# Nanobody design against an ester cyclase from Rosenbergiella australiborealis

Target sequence: MSYYDASVGKPVVGKQQATHDVVKTFVDAVPDLRWEMTSKPVYNGDTIAFQWRFTGINDGAWAGTPATHKKISFDGVSFIRVAQGKIIYQGDYYDSKKLTDELK

Starting nanobody, numbered sequentially: QVQLQESGGGLVQAGGSLRLSCAASGTRFVLNTMGWYRQAPGKERELVAGILMPGITLYADSVKGRFTISRDNAKNTVYLQMNSLKPEDTAVYYCAVSPLLFGLDGDSYDYWGQGTQVTVSS

The two are predicted to dock like this:
């Protein structure tokens, strides 16, 4: 399976690699994170898309960068493709500059 | 430690219904994916249904229109409503959870329940 996150800017292959390199960074940096759907999902065959909002306080280190203790909030879209009952692609798209600016 | 407990299995006649429940403890469910898998004798374990967030669900083609997955985050519980059951649905049904976004494919990060037997007689 392939995972794209706007903070990386290219796909990461494999669930373990995506978890370690991308998802865990967010979880560690924002221990109180909330990730909530803000639209009804759209389905088209094997494709699912939906809007979401990520919120929380940057109380943990962000990939080695010290915590800011500031509130972060940004919106995004997920695009998910499924084959044979498995997620083969997930892309999380958002304004990465907004995120970077909130971590300053 | 994540702990999962399935319930609601049993014996039912074809055309009947069952509702499976899986109560989870020991993890936060904000970023987790929950799902149901099944394994019939002599077959590989297969995905039945998965739920990432309320309203984001996946189903195996063989169960679409008959099975419905749902979750109650307040109770840390995932459900599988199984309608119009067929003998081919006979299997041990397992609850699974991934504490991170990528749980639907049964990878090494999934936590698994003990399983509950569903038997559908013809």
């Amino acid at each position: 399976m392939s995972y794209y996150d706007a903070s990386v800017g290219k796909p990461v292959v494999g669930k373990q690699q995506a978890t370690h390199d991308v998802v865990k960074t967010f979880v560690d940096a924002v221990p109180d994170l909330r990730w909530e759907m803000t639209s009804k999902p759209v389905y088209n065959g094997d494709t699912i898309a939906f809007q979401w909002r990520f919120t929380g306080i940057n109380d943990g280190a962000w990939a080695g960068t010290p915590a800011t203790h500031k509130k972060i909030s940004f919106d995004g879209v997920s695009f998910i493709r499924v084959a044979q009952g498995k997620i083969i692609y997930q892309g999380d798209y958002y304004d990465s500059k907004k995120l970077t600016d909130e971590l300053k | 430690q994540v702990q999962l407990q399935e319930s609601g299995g049993g014996l039912v006649q074809a055309g009947g219904s069952l509702r499976l429940s899986c109560a989870a403890s020991g993890t936060r469910f904000v970023l987790n994916t929950m799902g149901w898998y099944r394994q019939a004798p002599g077959k590989e374990r297969e995905l039945v249904a998965g739920i990432l967030m309320p309203g984001i669900t996946l189903y195996a083609d063989s169960v679409k229109g008959r099975f419905t997955i749902s979750r109650d985050n307040a109770k840390n519980t995932v459900y599988l409503q199984m309608n119009s059951l067929k003998p081919e649905d006979t299997a041990v049904y397992y609850c699974a959870v991934s504490p991170l976004l990528f749980g639907l494919d049964g990878d090494s990060y999934d936590y698994w329940g003990q399983g509950t037997q569903v038997t559908v007689s013809s």

The structures and binding effects described here, however plausible, were computed and not measured.

## Variant 1

With p.Arg28His and p.Ile56Met, the binder was predicted to grip the target worse. Arg28 in CDR1 had hydrogen-bonded to the backbone of target Pro31, and Ile56 in CDR2 had rested on target Met37, Pro41 and Phe50. The variant could not be placed reliably, so the starting design remained the baseline.

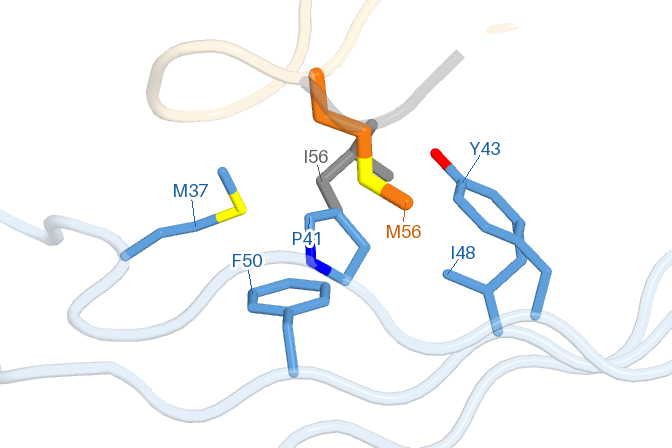
Binder p.Ile56Met (old side chain gray, new orange) beside target Met37, Pro41 and Phe50 (blue). In every panel, a dashed line is a polar contact in that particular model; the text goes by what most predictions agree on, which may be fewer bonds.

## Variant 2

The takeaway for p.Phe102Leu and p.Asp105Tyr in CDR3 was that predicted binding deteriorated. Phe102 had lain against target Met1, Tyr3, Lys15 and Ala18, and Asp105 against target Lys86. A smaller side chain or the lost charge may have mattered, but no dependable pose emerged.

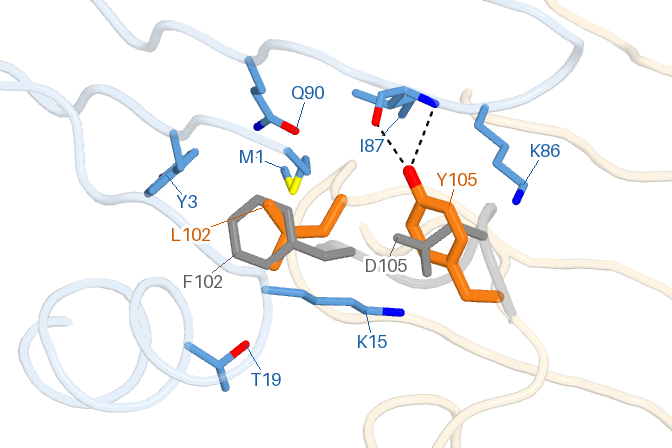
Binder p.Phe102Leu and p.Asp105Tyr near target Tyr3, Lys15 and Lys86.

## Variant 3

Under p.Arg28Asp, p.Gly55Met and p.Leu58Met, modelled binding was worse. Besides reversing the charge at 28, these altered two CDR2 residues: Gly55, whose backbone had bonded to target Tyr43, and Leu58, which had touched target Val82 and Ile87. The new contacts could not be resolved.

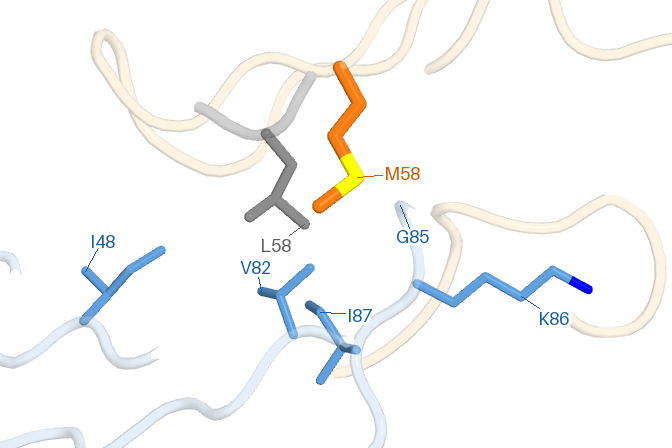
Binder p.Leu58Met near target Val82 and Ile87.

## Variant 4

Predicted affinity following p.Ile56Trp and p.Asp105Trp turned out lower. Bulky rings replaced the residues facing the target's Met37/Phe50 patch and its Lys86. Crowding was possible, but the placement was too uncertain to tell.

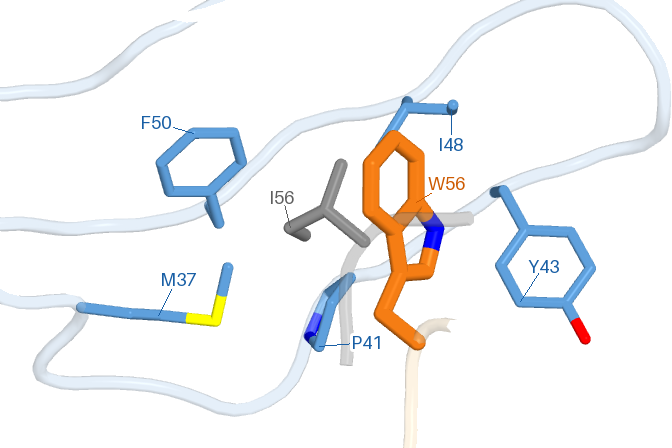
Binder p.Ile56Trp near target Met37, Pro41 and Phe50.

## Variant 5

With p.Val30Phe and p.Ile56Val, the computed grip was about the same. Phe30 in CDR1 only grazed target Leu33, and the shorter Val56 merely brushed target Tyr43 and Ile48. Binder Phe29 gained target Val27, perhaps offsetting lost packing. The baseline stood.

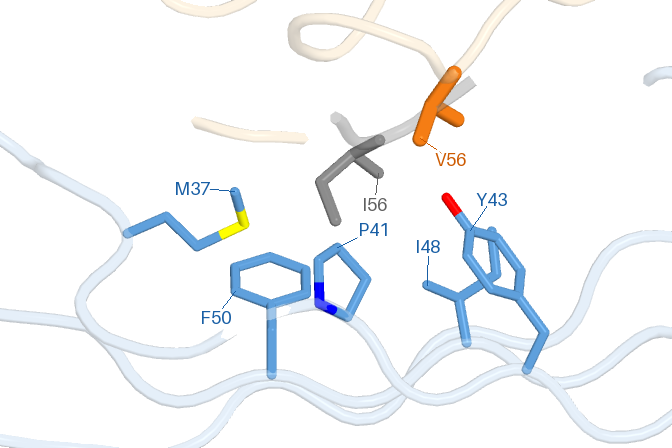
Binder p.Ile56Val near target Tyr43, Ile48 and Phe50.

## Variant 6

For p.Ile56Thr, predicted binding held steady. Thr56 kept target Phe50 and traded Met37 and Pro41 for Ile48. Binder Met53 lost some packing while Pro54 gained some, suggesting that CDR2 could adjust to a smaller residue. The mutation was not kept.

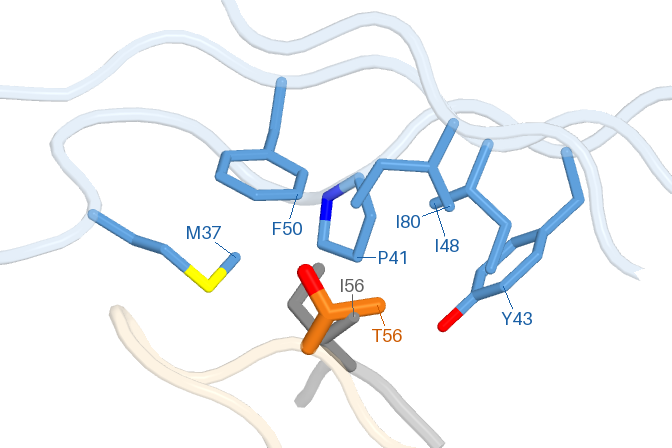
Binder p.Ile56Thr near target Ile48 and Phe50.

## Variant 7

Under p.Asp107Pro and p.Tyr109Leu in CDR3, modelled binding was essentially unaffected. Position 107 moved from target Lys15 to Gln16, and Leu109 reached target Thr19 and Val23. Binder Leu31 lost target Leu33 and Trp35, possibly cancelling the gain. The baseline stayed.

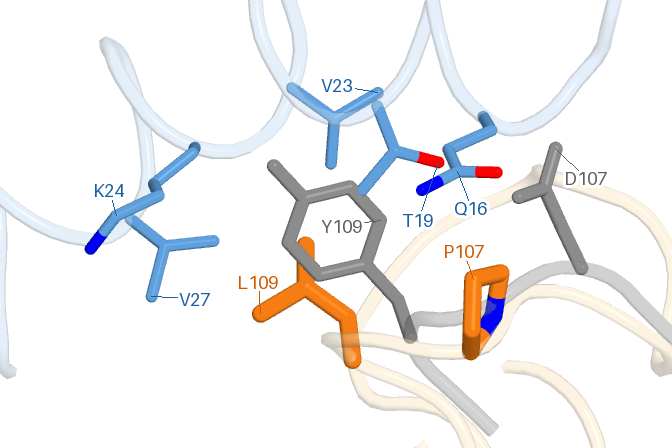
Binder p.Tyr109Leu and p.Asp107Pro near target Gln16, Thr19 and Val23, with the old binder overlaid on the new pose.

## Variant 8

Predicted affinity following p.Leu31Phe and p.Ile56Leu turned out about unchanged. Phe31 in CDR1 covered the same target Val27, Leu33 and Trp35 as leucine, while Leu56 kept target Pro41 and Phe50 but lost Met37. These hydrophobic swaps seemed tolerated, but were not adopted.

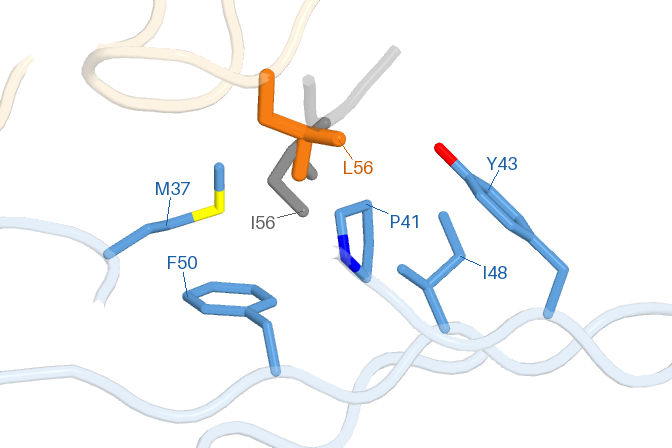
Binder p.Ile56Leu near target Met37, Pro41 and Phe50.

## Variant 9

With p.Leu58Tyr and p.Ser108Asp, the binder was predicted to grip better. Tyr58 lay on target Val82 and Ile87, as leucine had, and CDR3 position 108 made no lasting contact before or after. The contacts did not explain the gain. This became the baseline.

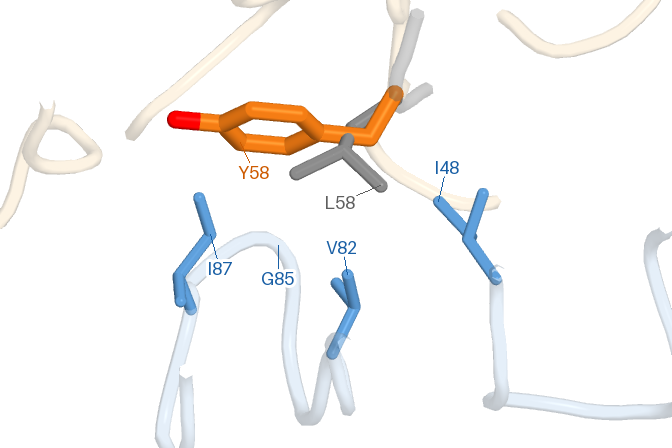
Binder p.Leu58Tyr near target Val82 and Ile87.

## Variant 10

The takeaway for p.Leu31Trp, p.Met53Asn and p.Phe102Tyr was that computed binding deteriorated. Leu31 had touched target Leu33, Met53 in CDR2 target Trp35, and Phe102 a target patch including Tyr3 and Val23. Added polarity on these surfaces may have hurt, but no trustworthy pose was found.

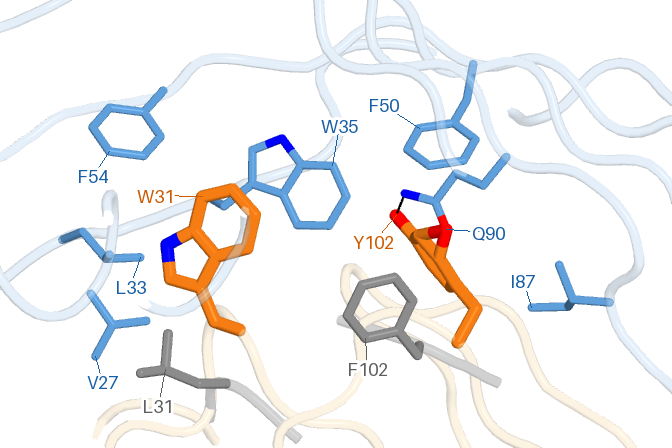
Binder p.Phe102Tyr and p.Leu31Trp near target Leu33, Trp35 and Gln90.

## Variant 11

Under p.Leu31Gly, p.Pro54Ala and p.Leu101Gly, predicted binding was worse, with no reliable pose. Pro54 had only skimmed target Met37, but Leu31 and CDR3's Leu101 had covered target Leu33 and Trp35, respectively. Glycine plausibly removed that packing and loosened the loops.

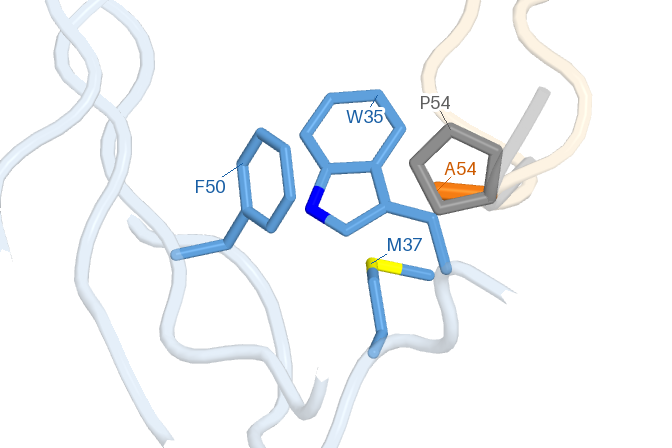
Binder p.Pro54Ala near target Trp35, Met37 and Phe50, overlaid on the earlier pose.

## Variant 12

Predicted affinity following p.Ile56Tyr, p.Phe102Asn and p.Tyr109His turned out higher. The pose shifted, and Tyr56 left the target's Met37/Phe50 patch, hydrogen-bonding to Tyr43 and Asp46 and packing against Ile48 and Val82. Asn102 touched target Ile87 and hydrogen-bonded to Gln90, while His109 lacked tyrosine's contact with target Gln16. The new polar bonds may have helped, though no mutation was isolated. All three entered the baseline.

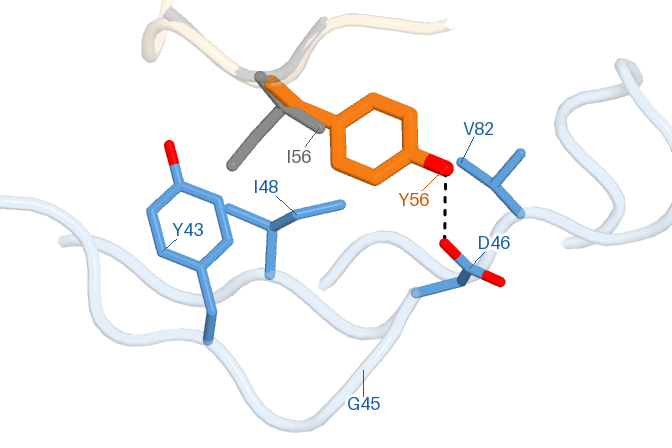
Binder p.Ile56Tyr near target Tyr43, Asp46 and Val82, with the old binder overlaid on the new pose.

## Variant 13

With p.Leu31Trp, p.Tyr56Ile and p.Asn102Tyr, the modelled grip was far worse. Leu31 had sat on target Trp35, while Tyr56 and Asn102 had bonded to target Asp46 and Gln90, respectively. Without a credible pose, the loss could not be traced to one mutation.

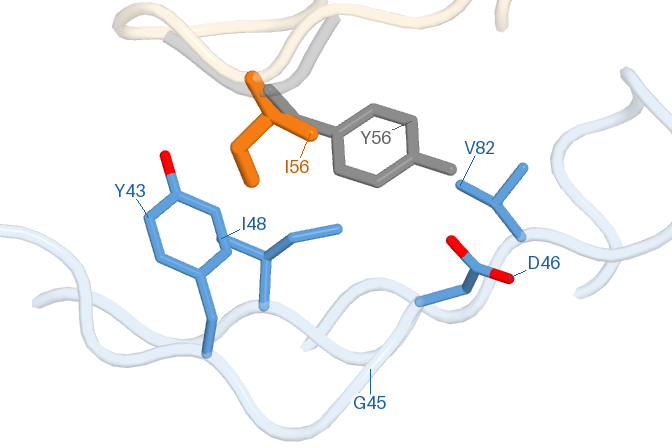
Binder p.Tyr56Ile near target Tyr43 and Asp46, overlaid on the earlier pose.

## Variant 14

For p.Tyr56Ile and p.Gly103Ala, predicted binding improved. The pose shifted again, and Ile56 exchanged tyrosine's hydrogen bonds for packing on target Met37, Pro41 and Phe50. Ala103 in CDR3 settled against target Lys15, which glycine had only grazed. Both joined the baseline, suggesting that Ile56 alone had not caused the previous loss.

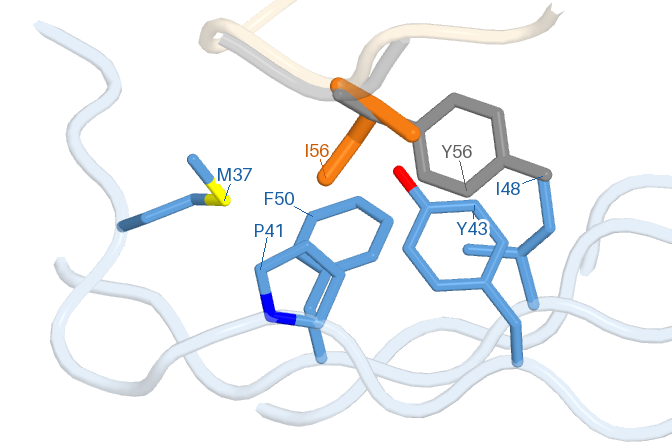
Binder p.Tyr56Ile near target Met37, Pro41 and Phe50, with the old binder overlaid on the new pose.

## Variant 15

Under p.Leu31Trp, p.Gly106Pro and p.His109Leu, computed binding was better. Trp31 kept the contact with target Leu33. Neither Pro106 nor Leu109 touched the target consistently, so histidine's bond to target Gln16 disappeared, but binder Asp105 gained a salt bridge to target Lys86. Proline may have stiffened CDR3. This became the baseline.

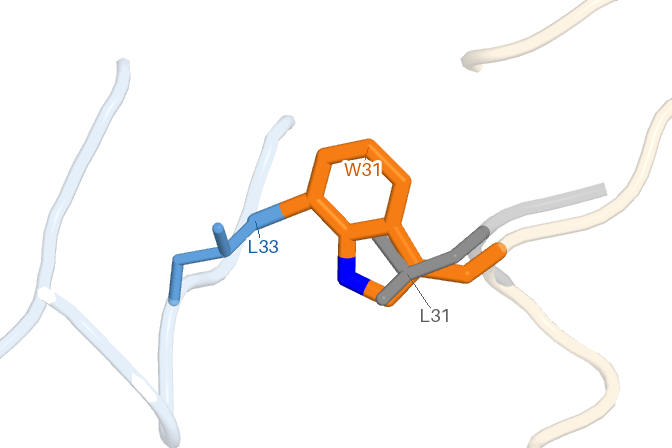
Binder p.Leu31Trp beside target Leu33.

## Variant 16

Predicted affinity following p.Asn102Tyr turned out lower. Tyrosine packed against target Trp35, Phe50, Ile80, Ile87 and Gln90, and hydrogen-bonded to Asp92 instead of Gln90. However, binder Leu101 moved off target Met1 and Tyr3, and Leu52 lost target Ile87. The ring may have displaced its neighbors, outweighing its extra contacts. Asn102 stayed.

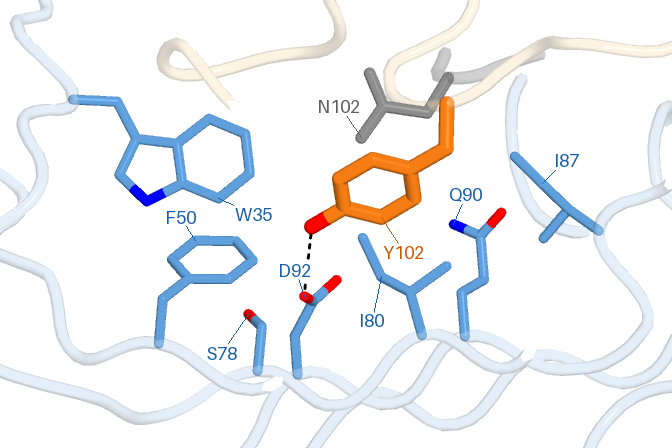
Binder p.Asn102Tyr among target Trp35, Phe50, Gln90 and Asp92.

## Variant 17

With p.Leu100Ile, p.Asn102Leu and p.Asp110Asn in CDR3, the predicted grip was far worse. In a shifted pose, Ile100 left target Thr19 for Val23, Phe26, Leu33 and Trp35. Leu102 met target Trp35 and Ile80, bonding to Gln90 through its backbone. Asn110 lost aspartate's salt bridge to target Lys15, a plausible but unisolated cost.

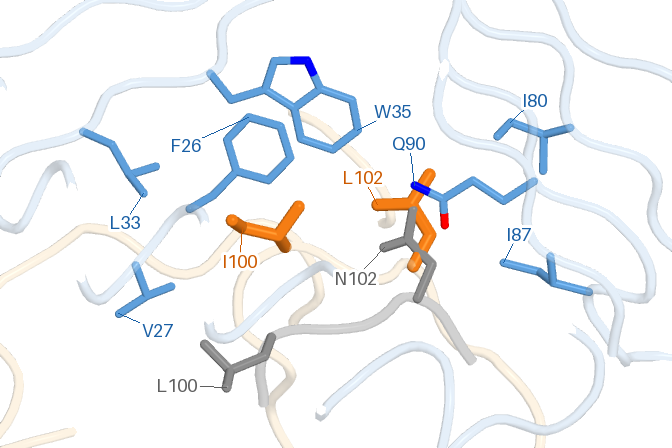
Binder p.Leu100Ile and p.Asn102Leu near target Phe26, Trp35 and Gln90.

## Variant 18

The takeaway for p.Pro99Asp in CDR3 was that predicted binding improved. Proline had made no lasting contact, whereas Asp99 formed a backbone hydrogen bond to target Lys15. Its negative charge probably also suited that lysine. Binder Asp108 lost its own bond to Lys15, and Asp105 its bridge to target Lys86. The mutation was kept.

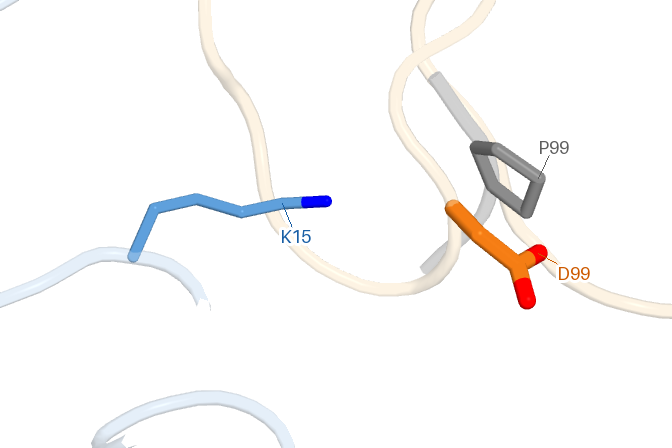
Binder p.Pro99Asp beside target Lys15.

## The resulting design

Variant 18 was the best overall, with a confidently modelled interface and far better predicted binding than the start. It carried p.Leu31Trp, p.Leu58Tyr, p.Pro99Asp, p.Phe102Asn, p.Gly103Ala, p.Gly106Pro, p.Ser108Asp and p.Tyr109Leu.

Final sequence: QVQLQESGGGLVQAGGSLRLSCAASGTRFVWNTMGWYRQAPGKERELVAGILMPGITYYADSVKGRFTISRDNAKNTVYLQMNSLKPEDTAVYYCAVSDLLNALDPDDLDYWGQGTQVTVSS

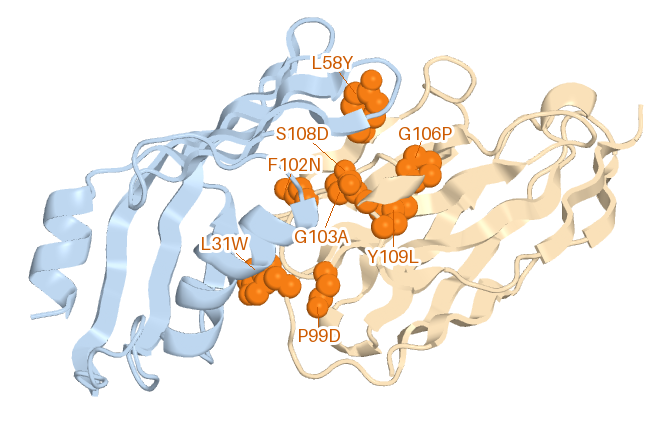
The final complex, with the target pale blue, the binder pale orange and side chains differing from the start as orange spheres.

## What the predictions favored

The predictions favored hydrophobic cover over the target's strands: binder Trp31, Met53 and Pro54 around target Trp35, Ile56 on target Met37, Pro41, Ile48 and Phe50, and Leu52, Tyr58 and Leu104 around target Val82 and Ile87. Position 56 tolerated several side chains. Binder Leu100 and Leu101 covered the helical surface around target Ala18, Thr19 and Val23.

They also favored acidic CDR3 residues around target Lys15, with Asp110 forming the salt bridge and Asp99 giving the only gain isolated to one mutation. Position 102 did best with a small polar asparagine bonded to target Gln90.

The clearest thing to avoid was tyrosine at 102, which lowered predicted binding despite its extra contacts. Leucine at 102, neutralizing Asp110 and glycine at 31 or 101 also accompanied predicted losses, though only in combination with other mutations.